# Reshaping a minibinder against a *Leptospira* alpha/beta hydrolase

The surface covered by the starting binder combined a partly hydrophobic helical patch, its neighbouring loops and an extended stretch at the end of the target chain. The target was an alpha/beta hydrolase family protein from *Leptospira interrogans*, possibly a single domain of it, and the minibinder had 84 residues.

Target sequence: MVITEQKFVSQTANLGPNVFLTTFSYENSSHPPILLIDPVFINKKALYLGSKSGLIGVLNGNGFSVWLLHFEDYKSVNLREVGENLIPEVIAKIQKVTGKKEIFLGGVSLGGQAILNSLKAKKVPDVSKAFF

Starting binder: STLAEAVLEFLRKMADAANAPESSLGPDDREFALVARQGPFPFVFAPIRPDGSTGVVSFPFTPAEADEEQLRRIERLLDEMESS

Predicted complex (target, then binder):
Amino acid sequence: MVITEQKFVSQTANLGPNVFLTTFSYENSSHPPILLIDPVFINKKALYLGSKSGLIGVLNGNGFSVWLLHFEDYKSVNLREVGENLIPEVIAKIQKVTGKKEIFLGGVSLGGQAILNSLKAKKVPDVSKAFF
Amino acid sequence: STLAEAVLEFLRKMADAANAPESSLGPDDREFALVARQGPFPFVFAPIRPDGSTGVVSFPFTPAEADEEQLRRIERLLDEMESS
């Protein structure tokens, strides 16, 4: 285990076989929600879930709600399918739950390729910023 | 804070951790520092304009070699992209 657990308030939903969405909420955020895409690589989780310096902790500390899309078995993950179909579906869910239209999209490791796939498919028109 | 400001804060935390003396790191920070030292990390920030076009800031980031000059250069690039 490479990652030191941060103490955040989080909730995880199962969206289907091998697909999980964990929310790290910031109460009453004025920012677009951030969707992070992570094909679970254990050796890099310290960058976003480790100490208070992890990416999610930094984003929460700056007032952003963060939604982490992640997978139990990364070997069965199809990044083209994630980018073209799953990400647009998850964005719609986030928009419905939060009432916010605009979304920021972020990737970690191979999650960046899924983001590029979403952008190329033009199925994520409400994404105004991306980073990876 | 803007997204660019949050991302810059994260990059600085990586640099600080990668350059911290081992004796100054608590147990929780050691794993973060070890991973941060494994740069370079390709980094991309892409504002997406209403017409679907993107401005792209792309740079390799090596936290262990980062100095204030590099971080200020990155800050200026991110600020320009946020403003456009």
């Amino acid at each position: 285990m490479v990652i030191t657990e941060q103490k955040f308030v989080s909730q995880t939903a199962n969206l289907g076989p091998n697909v999980f969405l964990t929310t790290f909420s910031y109460e009453n955020s004025s920012h677009p929600p951030i969707l992070l895409i992570d094909p679970v690589f254990i050796n890099k989780k310290a960058l976003y879930l480790g100490s208070k310096s992890g990416l999610i902790g930094v984003l929460n500390g700056n007032g952003f709600s963060v939604w982490l899309l992640h997978f139990e078995d990364y070997k069965s993950v199809n990044l083209r399918e994630v980018g073209e179909n799953l990400i647009p579906e998850v964005i719609a869910k986030i928009q419905k739950v939060t009432g916010k239209k605009e979304i920021f999209l972020g990737g970690v490791s191979l999650g960046g390729q899924a983001i590029l796939n979403s952008l190329k498919a033009k199925k994520v028109p409400d994404v105004s910023k991306a980073f990876f | 804070s803007t997204l660019a400001e949050a991302v810059l804060e994260f990059l600085r935390k990586m640099a600080d951790a990668a350059n911290a003396p081992e004796s100054s790191l608590g147990p929780d920070d050691r794993e973060f520092a070890l991973v941060a030292r494994q740069g370079p990390f390709p980094f991309v920030f892409a504002p997406i304009r209403p017409d679907g076009s993107t401005g792209v800031v792309s740079f390799p980031f090596t936290p262990a070699e980062a100095d204030e000059e590099q971080l200020r250069r990155i800050e200026r690039l991110l600020d320009e992209m946020e403003s456009s």

The binder's first two helices lay against target Leu47 and the stretch from Ser51 to Phe64, while its first strand paired with target Ser128, Ala130 and Phe132. All structures and binding effects described here are computed estimates that only experiments could confirm.

Each step changed two binder residues in the running best and was compared with it. Changes were discarded unless stated otherwise.

## Step 1: glutamine in place of Asp28, methionine in place of Ala36

In the binder's second helix, Asp28 grazed target Ser51 and Ala36 grazed target Leu47. The variant was a poorer predicted binder. Gln28 reached target Gly50, but Met36 gained nothing from its length, and binder Val35 lost Leu47, which may explain the decline.

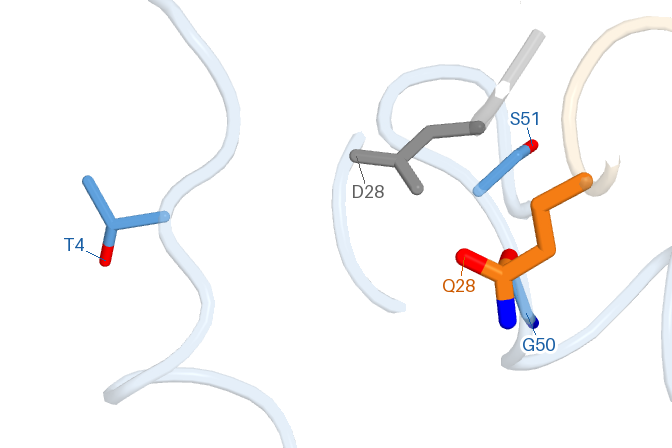
Glutamine in place of Asp28 near target Gly50 and Ser51, with the old side chain gray, the new one orange and target residues blue. The close-ups each come from a single predicted structure, whose polar contacts are dashed; the text follows the consensus of the predictions, so the two can differ.

## Step 2: arginine in place of Lys13, glycine in place of Glu31

Lys13, in the first helix, lay against target Ser53 and Val58; Glu31, in the second, rested on target Ala46. Predicted affinity fell sharply, and no reliable pose emerged. Arginine preserved the charge, whereas glycine removed a side chain and may have loosened the helix, but their effects could not be separated.

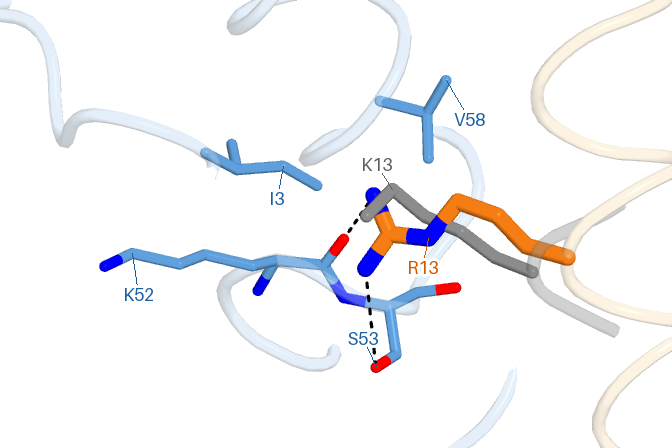
Arginine in place of Lys13, with target Lys52, Ser53 and Val58.

## Step 3: valine in place of Glu31, methionine in place of Phe41

Glu31 touched target Ala46, and Phe41, in the first strand, met target Leu47. The predicted effect was strongly negative, leaving the binder's position uncertain. Valine suits helices poorly and methionine lacks a rigid ring, so either could have contributed.

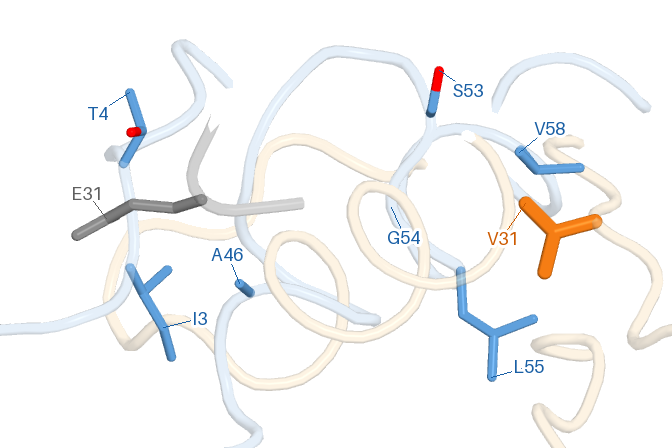
Valine in place of Glu31, laid onto the earlier pose near target Ala46, Ser53 and Gly54.

## Step 4: aspartate in place of Glu22, glutamine in place of Thr54

Neither loop residue had a steady contact with the target. Computed binding went up, and both changes entered the running best. Asp22 stayed clear of the interface, while the longer Gln54 just reached target Leu119. So light a touch did not fully explain the gain.

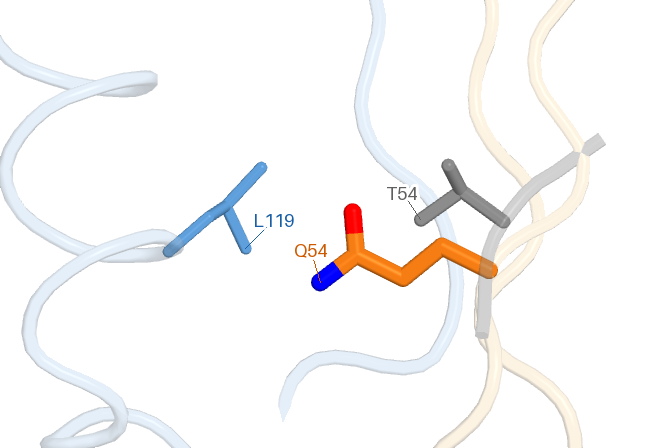
Glutamine in place of Thr54, beside target Leu119.

## Step 5: glutamine in place of Ser1, isoleucine in place of Phe10

Ser1, at the binder's tip, hydrogen-bonded to target Asn62. Phe10, in the first helix, covered target Leu47, Gly54, Leu55 and Val58. The pair was predicted to diminish binding greatly, and the complex could not be modelled with confidence. Isoleucine perhaps failed to fill the space a flat ring had occupied, though losing the serine may also have mattered.

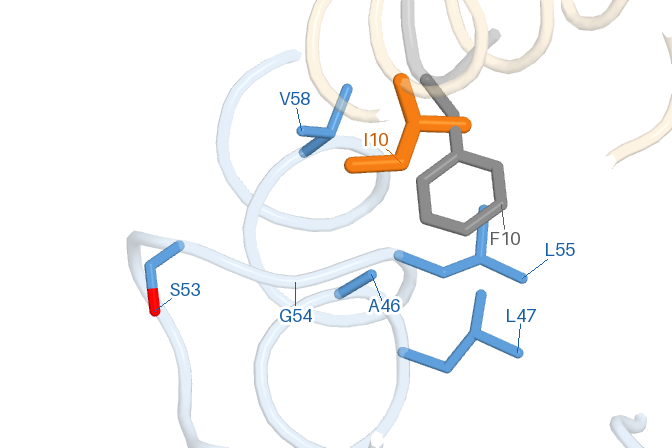
Isoleucine in place of Phe10, among target Leu47, Gly54, Leu55 and Val58.

## Step 6: phenylalanine in place of Leu3, asparagine in place of Phe41

Leu3, in the first helix, nestled among target Phe64, Phe104, Lys129 and Phe131, while Phe41 brushed target Val108. This was a much poorer predicted binder. Phe3 kept those partners and added Ile34, but the polar Asn41 held nothing, and the second helix lost target Ser51 and Gly54. Those losses may have outweighed the extra packing.

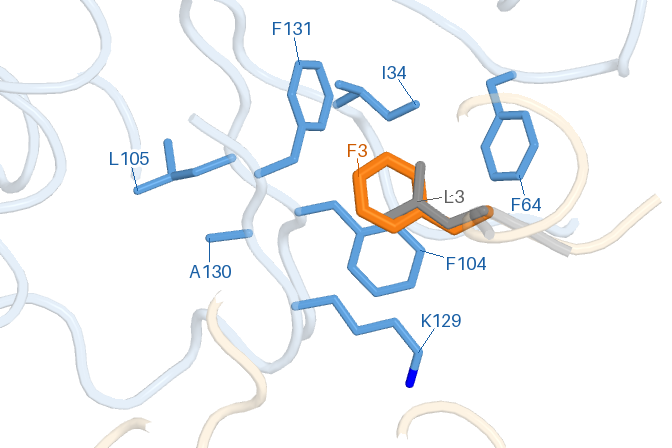
Phenylalanine in place of Leu3, with target Ile34, Phe64, Phe104 and Phe131.

## Step 7: leucine in place of Phe32, threonine in place of Asp67

Phe32, in the second helix, pressed against target Leu47, Ser53 and Gly54; the loop residue Asp67 had no steady partner. Predicted affinity rose greatly, and both changes were carried forward.

Leu32 only skimmed target Ala46 and Ser53, and Thr67 remained off the interface, but the pose shifted. Binder Ser1 gained a backbone hydrogen bond to target His31, Asp29 bonded to target Ser53, and Phe41 met target Ile42. Binder Leu3 and Val7 left target Phe131, and Leu3 also left Lys129.

The binder's first strand, originally paired with the target's tail, lay in this design along target Ile103 to Ser109. The smaller leucine may have allowed this seating, although neither change was tested alone.

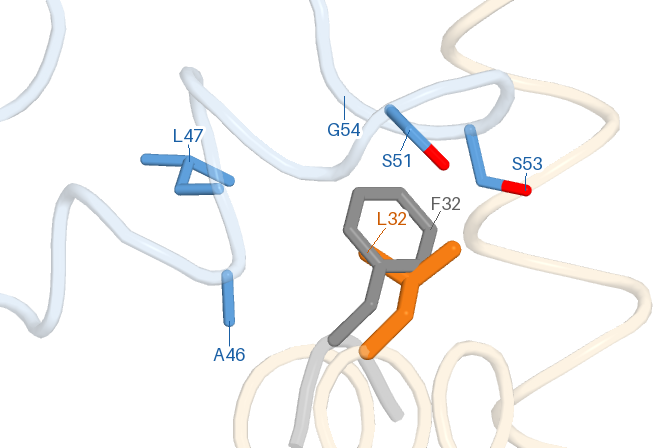
Leucine in place of Phe32, near target Ala46, Leu47, Ser53 and Gly54.

## Step 8: methionine in place of Lys13, lysine in place of Ile74

Lys13 rested on target Val58, while Ile74, in the third helix, had no lasting target contact. Computed binding went down steeply. Met13 added target Ser53, but the binder shifted, losing its bonds to target His31 and Ser109 as Leu3 returned to the tail. A charge at position 74 may have disturbed the binder's own packing.

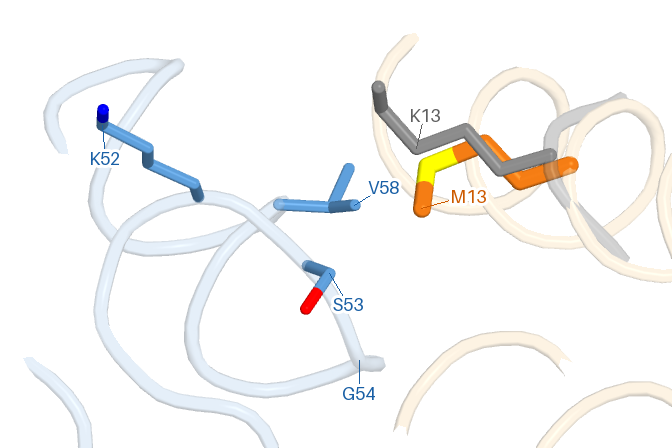
Methionine in place of Lys13, with target Ser53 and Val58.

## Step 9: methionine in place of Leu3, serine in place of Phe43

Leu3 sat against target Phe64 and Phe104, and Phe43, in the first strand, against target Val108. The predicted effect was heavily negative. In a shifted pose, Met3 added target Lys129 and Phe131, Ser43 hardly reached Phe132, and binder Phe10 and Met14 lost target Leu47. Removing the ring plausibly deprived the strand of a hydrophobic anchor.

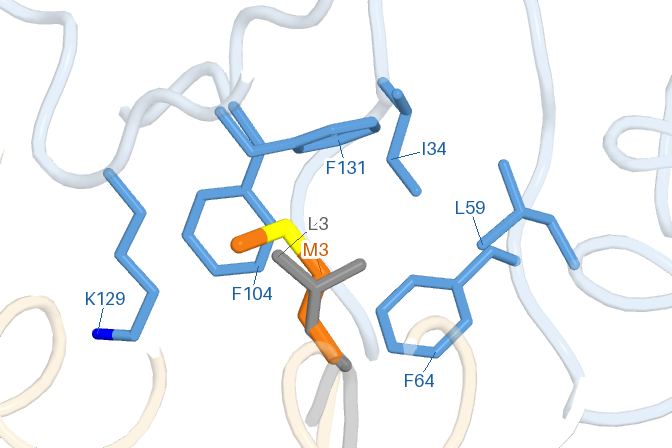
Methionine in place of Leu3, among target Phe64, Phe104, Lys129 and Phe131.

## Step 10: aspartate in place of both Pro60 and Gln70

Pro60, in the second strand, and Gln70, in the third helix, both leaned on target Phe132. Predicted affinity fell a long way. Neither aspartate held the target, and the displaced binder lost target Val108 and Ser109. Short, charged side chains were probably poor companions for an aromatic ring.

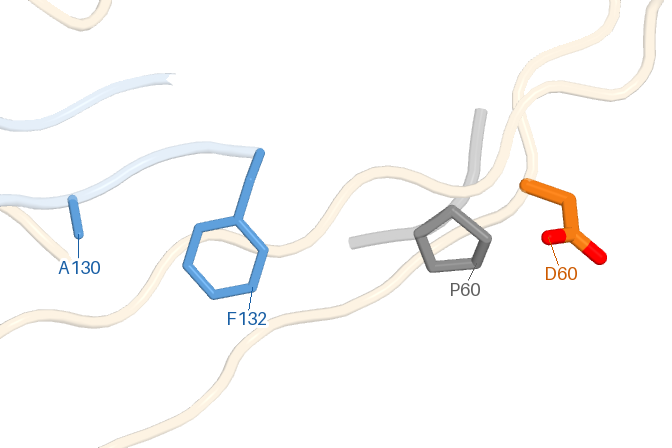
Aspartate in place of Pro60, near target Ala130 and Phe132.

## Step 11: glutamine in place of Phe10, arginine in place of Ile48

Phe10 covered the hydrophobic patch around target Leu55. Ile48, in the first strand, contacted target Ile91 and Leu105 and paired its backbone with Ile103. The result was a far poorer predicted binder.

Gln10 bonded to the backbone of target Ser53 and Leu55 but packed only against Leu55. Arg48 paired with target Ser128 in an altered pose, and binder Ser1 lost its hydrogen bonds. Polar groups apparently could not replace the hydrophobic packing.

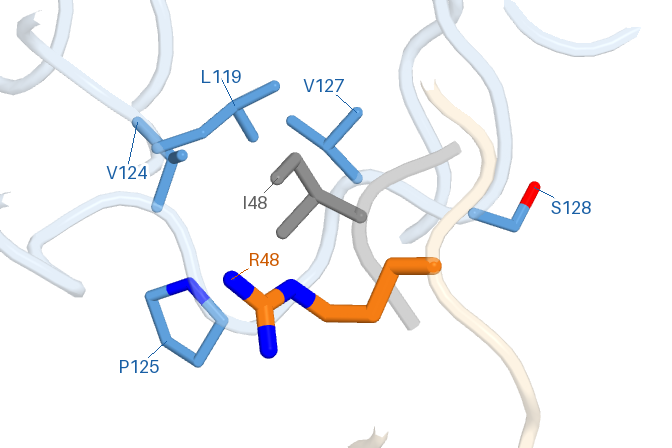
Arginine in place of Ile48 near target Val127 and Ser128, with the old binder laid onto the new pose.

## Step 12: glutamate in place of Arg73, alanine in place of Leu77

In the third helix, Arg73 lightly touched target Phe131 and Phe132, and Leu77 lay against target Lys129. Computed binding dropped substantially. Both replacements lost touch with the target, and the binder moved off target Ile42 and Ser109. The longer side chains may have helped hold the target's tail in place.

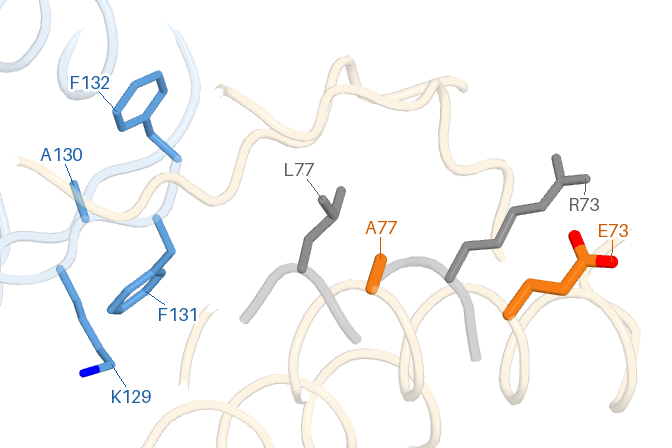
Glutamate in place of Arg73 and alanine in place of Leu77, near target Lys129, Phe131 and Phe132.

## Step 13: tyrosine in place of Gln54, tryptophan in place of Arg73

Gln54 rested on target Pro125, while Arg73 skimmed target Phe131 and Phe132. These changes were predicted to diminish binding severely. Tyr54 met target Leu119, Trp73 found no steady partner, and the shifted strand lost its bonds to target Gly107 and Ser109. The bulky rings may have fitted poorly in the previous pose.

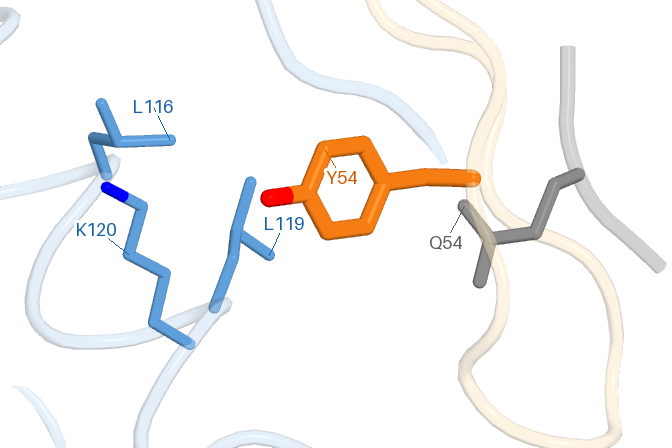
Tyrosine in place of Gln54 near target Leu116 and Leu119, with the old binder laid onto the new pose.

## Step 14: tyrosine in place of Phe10, isoleucine in place of Arg73

Phe10 lay on target Leu47, Gly54, Leu55 and Val58, and Arg73 at the fringe of target Phe131 and Phe132. Predicted affinity was essentially unchanged, so the running best stood. Tyr10 traded packing on Leu47 for a hydrogen bond to its backbone and kept the other partners, while Ile73 settled against Phe132. Unlike isoleucine or glutamine at position 10, tyrosine preserved the ring, which probably explains its tolerance.

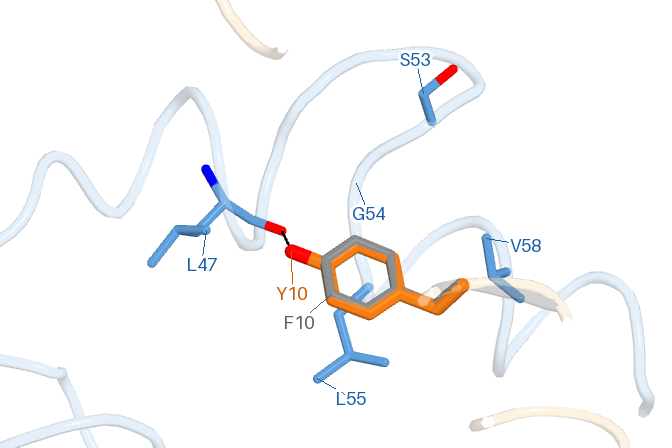
Tyrosine in place of Phe10, with target Leu47, Gly54, Leu55 and Val58.

## Step 15: leucine in place of both Val44 and Ala46

Binder Val44 and Ala46 paired through their backbones with target Gly107 and Leu105, and Val44 also nestled against target Gly112, Ile115 and Leu116. The predicted effect was markedly negative. The leucines paired instead with target Phe132 and Ala130, as the starting strand had. The inner site likely lacked room for one or both larger side chains.

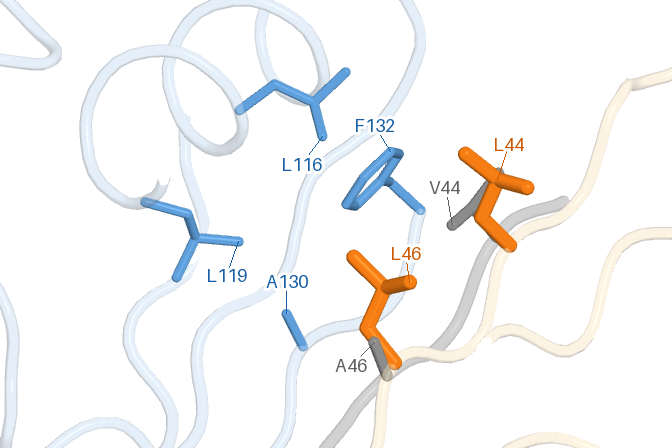
Leucines in place of binder Val44 and Ala46 near target Ala130 and Phe132, with the old binder laid onto the new pose.

## Step 16: isoleucine in place of Glu9, glutamine in place of Glu82

Glu9, in the first helix, touched target Val58 and hydrogen-bonded to Asn62; Glu82, in the third, lay on target Phe104. Predicted affinity declined steeply. Ile9 kept Val58 but could not form the hydrogen bond, a possible cause. Gln82 moved to target Lys129, and the strand lost target Ser109.

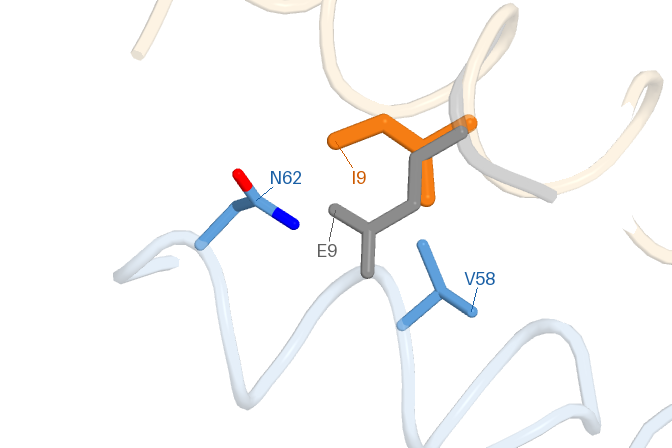
Isoleucine in place of Glu9, with target Val58 and Asn62.

## Step 17: threonine in place of Ala6, tyrosine in place of Glu82

Ala6, in the first helix, sat against target Asn62, and Glu82 against target Phe104. Computed binding went far down. Thr6 added target Val58, Leu59 and Phe64, while Tyr82 met target Lys129 and bonded to the Ala130 backbone. Yet the strand reverted to pairing with Phe132, suggesting that added bulk had pushed the binder from its seat.

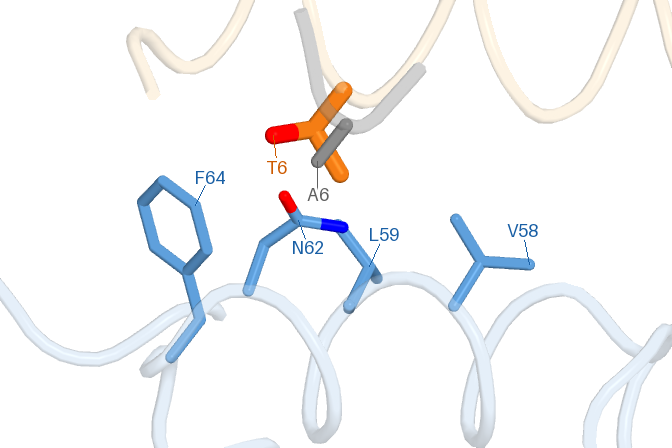
Threonine in place of Ala6, among target Val58, Leu59, Asn62 and Phe64.

## Step 18: isoleucine in place of both Pro50 and Val56

In the loop after the first strand, Pro50 contacted target Lys101 and Val56 contacted target Leu119. The variant was a much poorer predicted binder. Ile50 only grazed target Pro125, Ile56 lost contact, and the shifted strand gave up its bonds to target Gly107 and Ser109. Proline's rigidity may have shaped this loop.

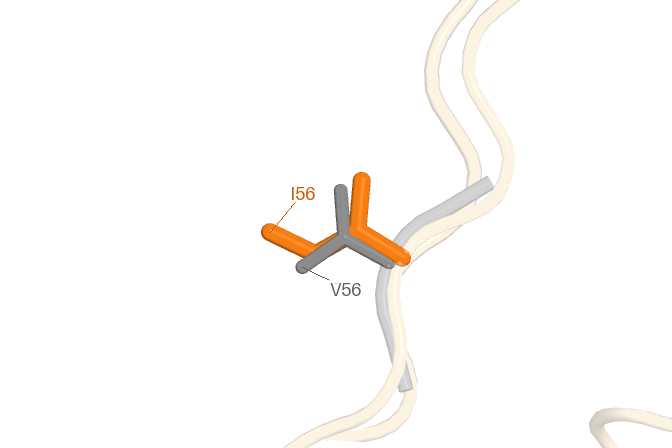
Isoleucine in place of Val56, with the old binder laid onto the new pose and no target residue close enough to draw.

## Step 19: lysine in place of Glu9, valine in place of Phe45

Glu9 engaged target Val58 and Asn62, while Phe45, in the first strand, lay over target Gly106. The pair was predicted to diminish binding drastically, and no dependable pose was found. Reversing the charge may have disrupted the Asn62 bond, and valine may have left a gap above the glycine.

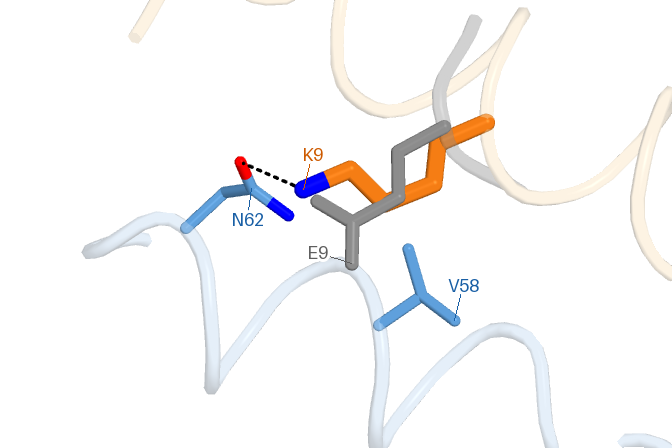
Lysine in place of Glu9, near target Val58 and Asn62.

## The resulting design

The best design overall came from step 7 and carried Asp22, Leu32, Gln54 and Thr67. It was a far better predicted binder than the start, with a confidently modelled interface.

Final binder: STLAEAVLEFLRKMADAANAPDSSLGPDDRELALVARQGPFPFVFAPIRPDGSQGVVSFPFTPAEATEEQLRRIERLLDEMESS

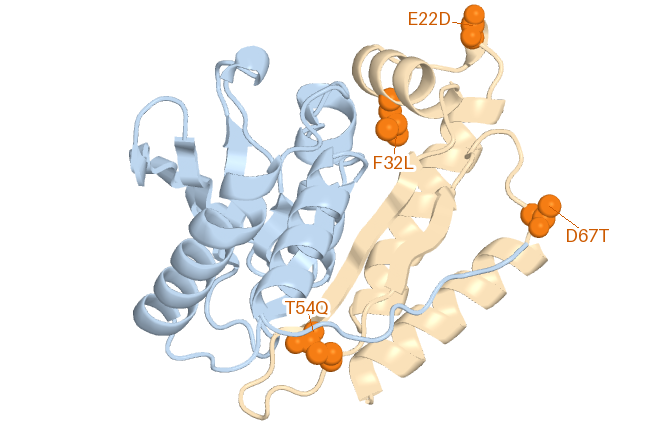
The final complex, with the target pale blue, the binder pale orange and the side chains that differ from the start as orange spheres.

## What the target wants

The predictions favored a binder strand paired with target Ile103, Leu105, Gly107 and Ser109. Along it, they favored aromatic rings at binder positions 41, 43 and 45, compact side chains at 44 and 46, and a hydrophobic isoleucine at 48. Because changes came in pairs, these preferences remain inferences.

In the first helix, the favored pattern was Leu3 against target Phe64 and Phe104, a small Ala6, and phenylalanine or tyrosine at 10 over target Leu55 and Val58. Binder Ser1 and Glu9 supplied hydrogen bonds to target Asn62. Elsewhere, the best model had leucine at 32, Pro50 and Val56 in the loop, and Pro60, Gln70 and Leu77 against the target's tail.

The predictions argued against polar or charged replacements at hydrophobic contacts, and against extra bulk at close-fitting positions. Added local contacts did not compensate when the binder slid back toward its early pose, with Leu3 on target Phe131 and the strand pulled away from target Ser109.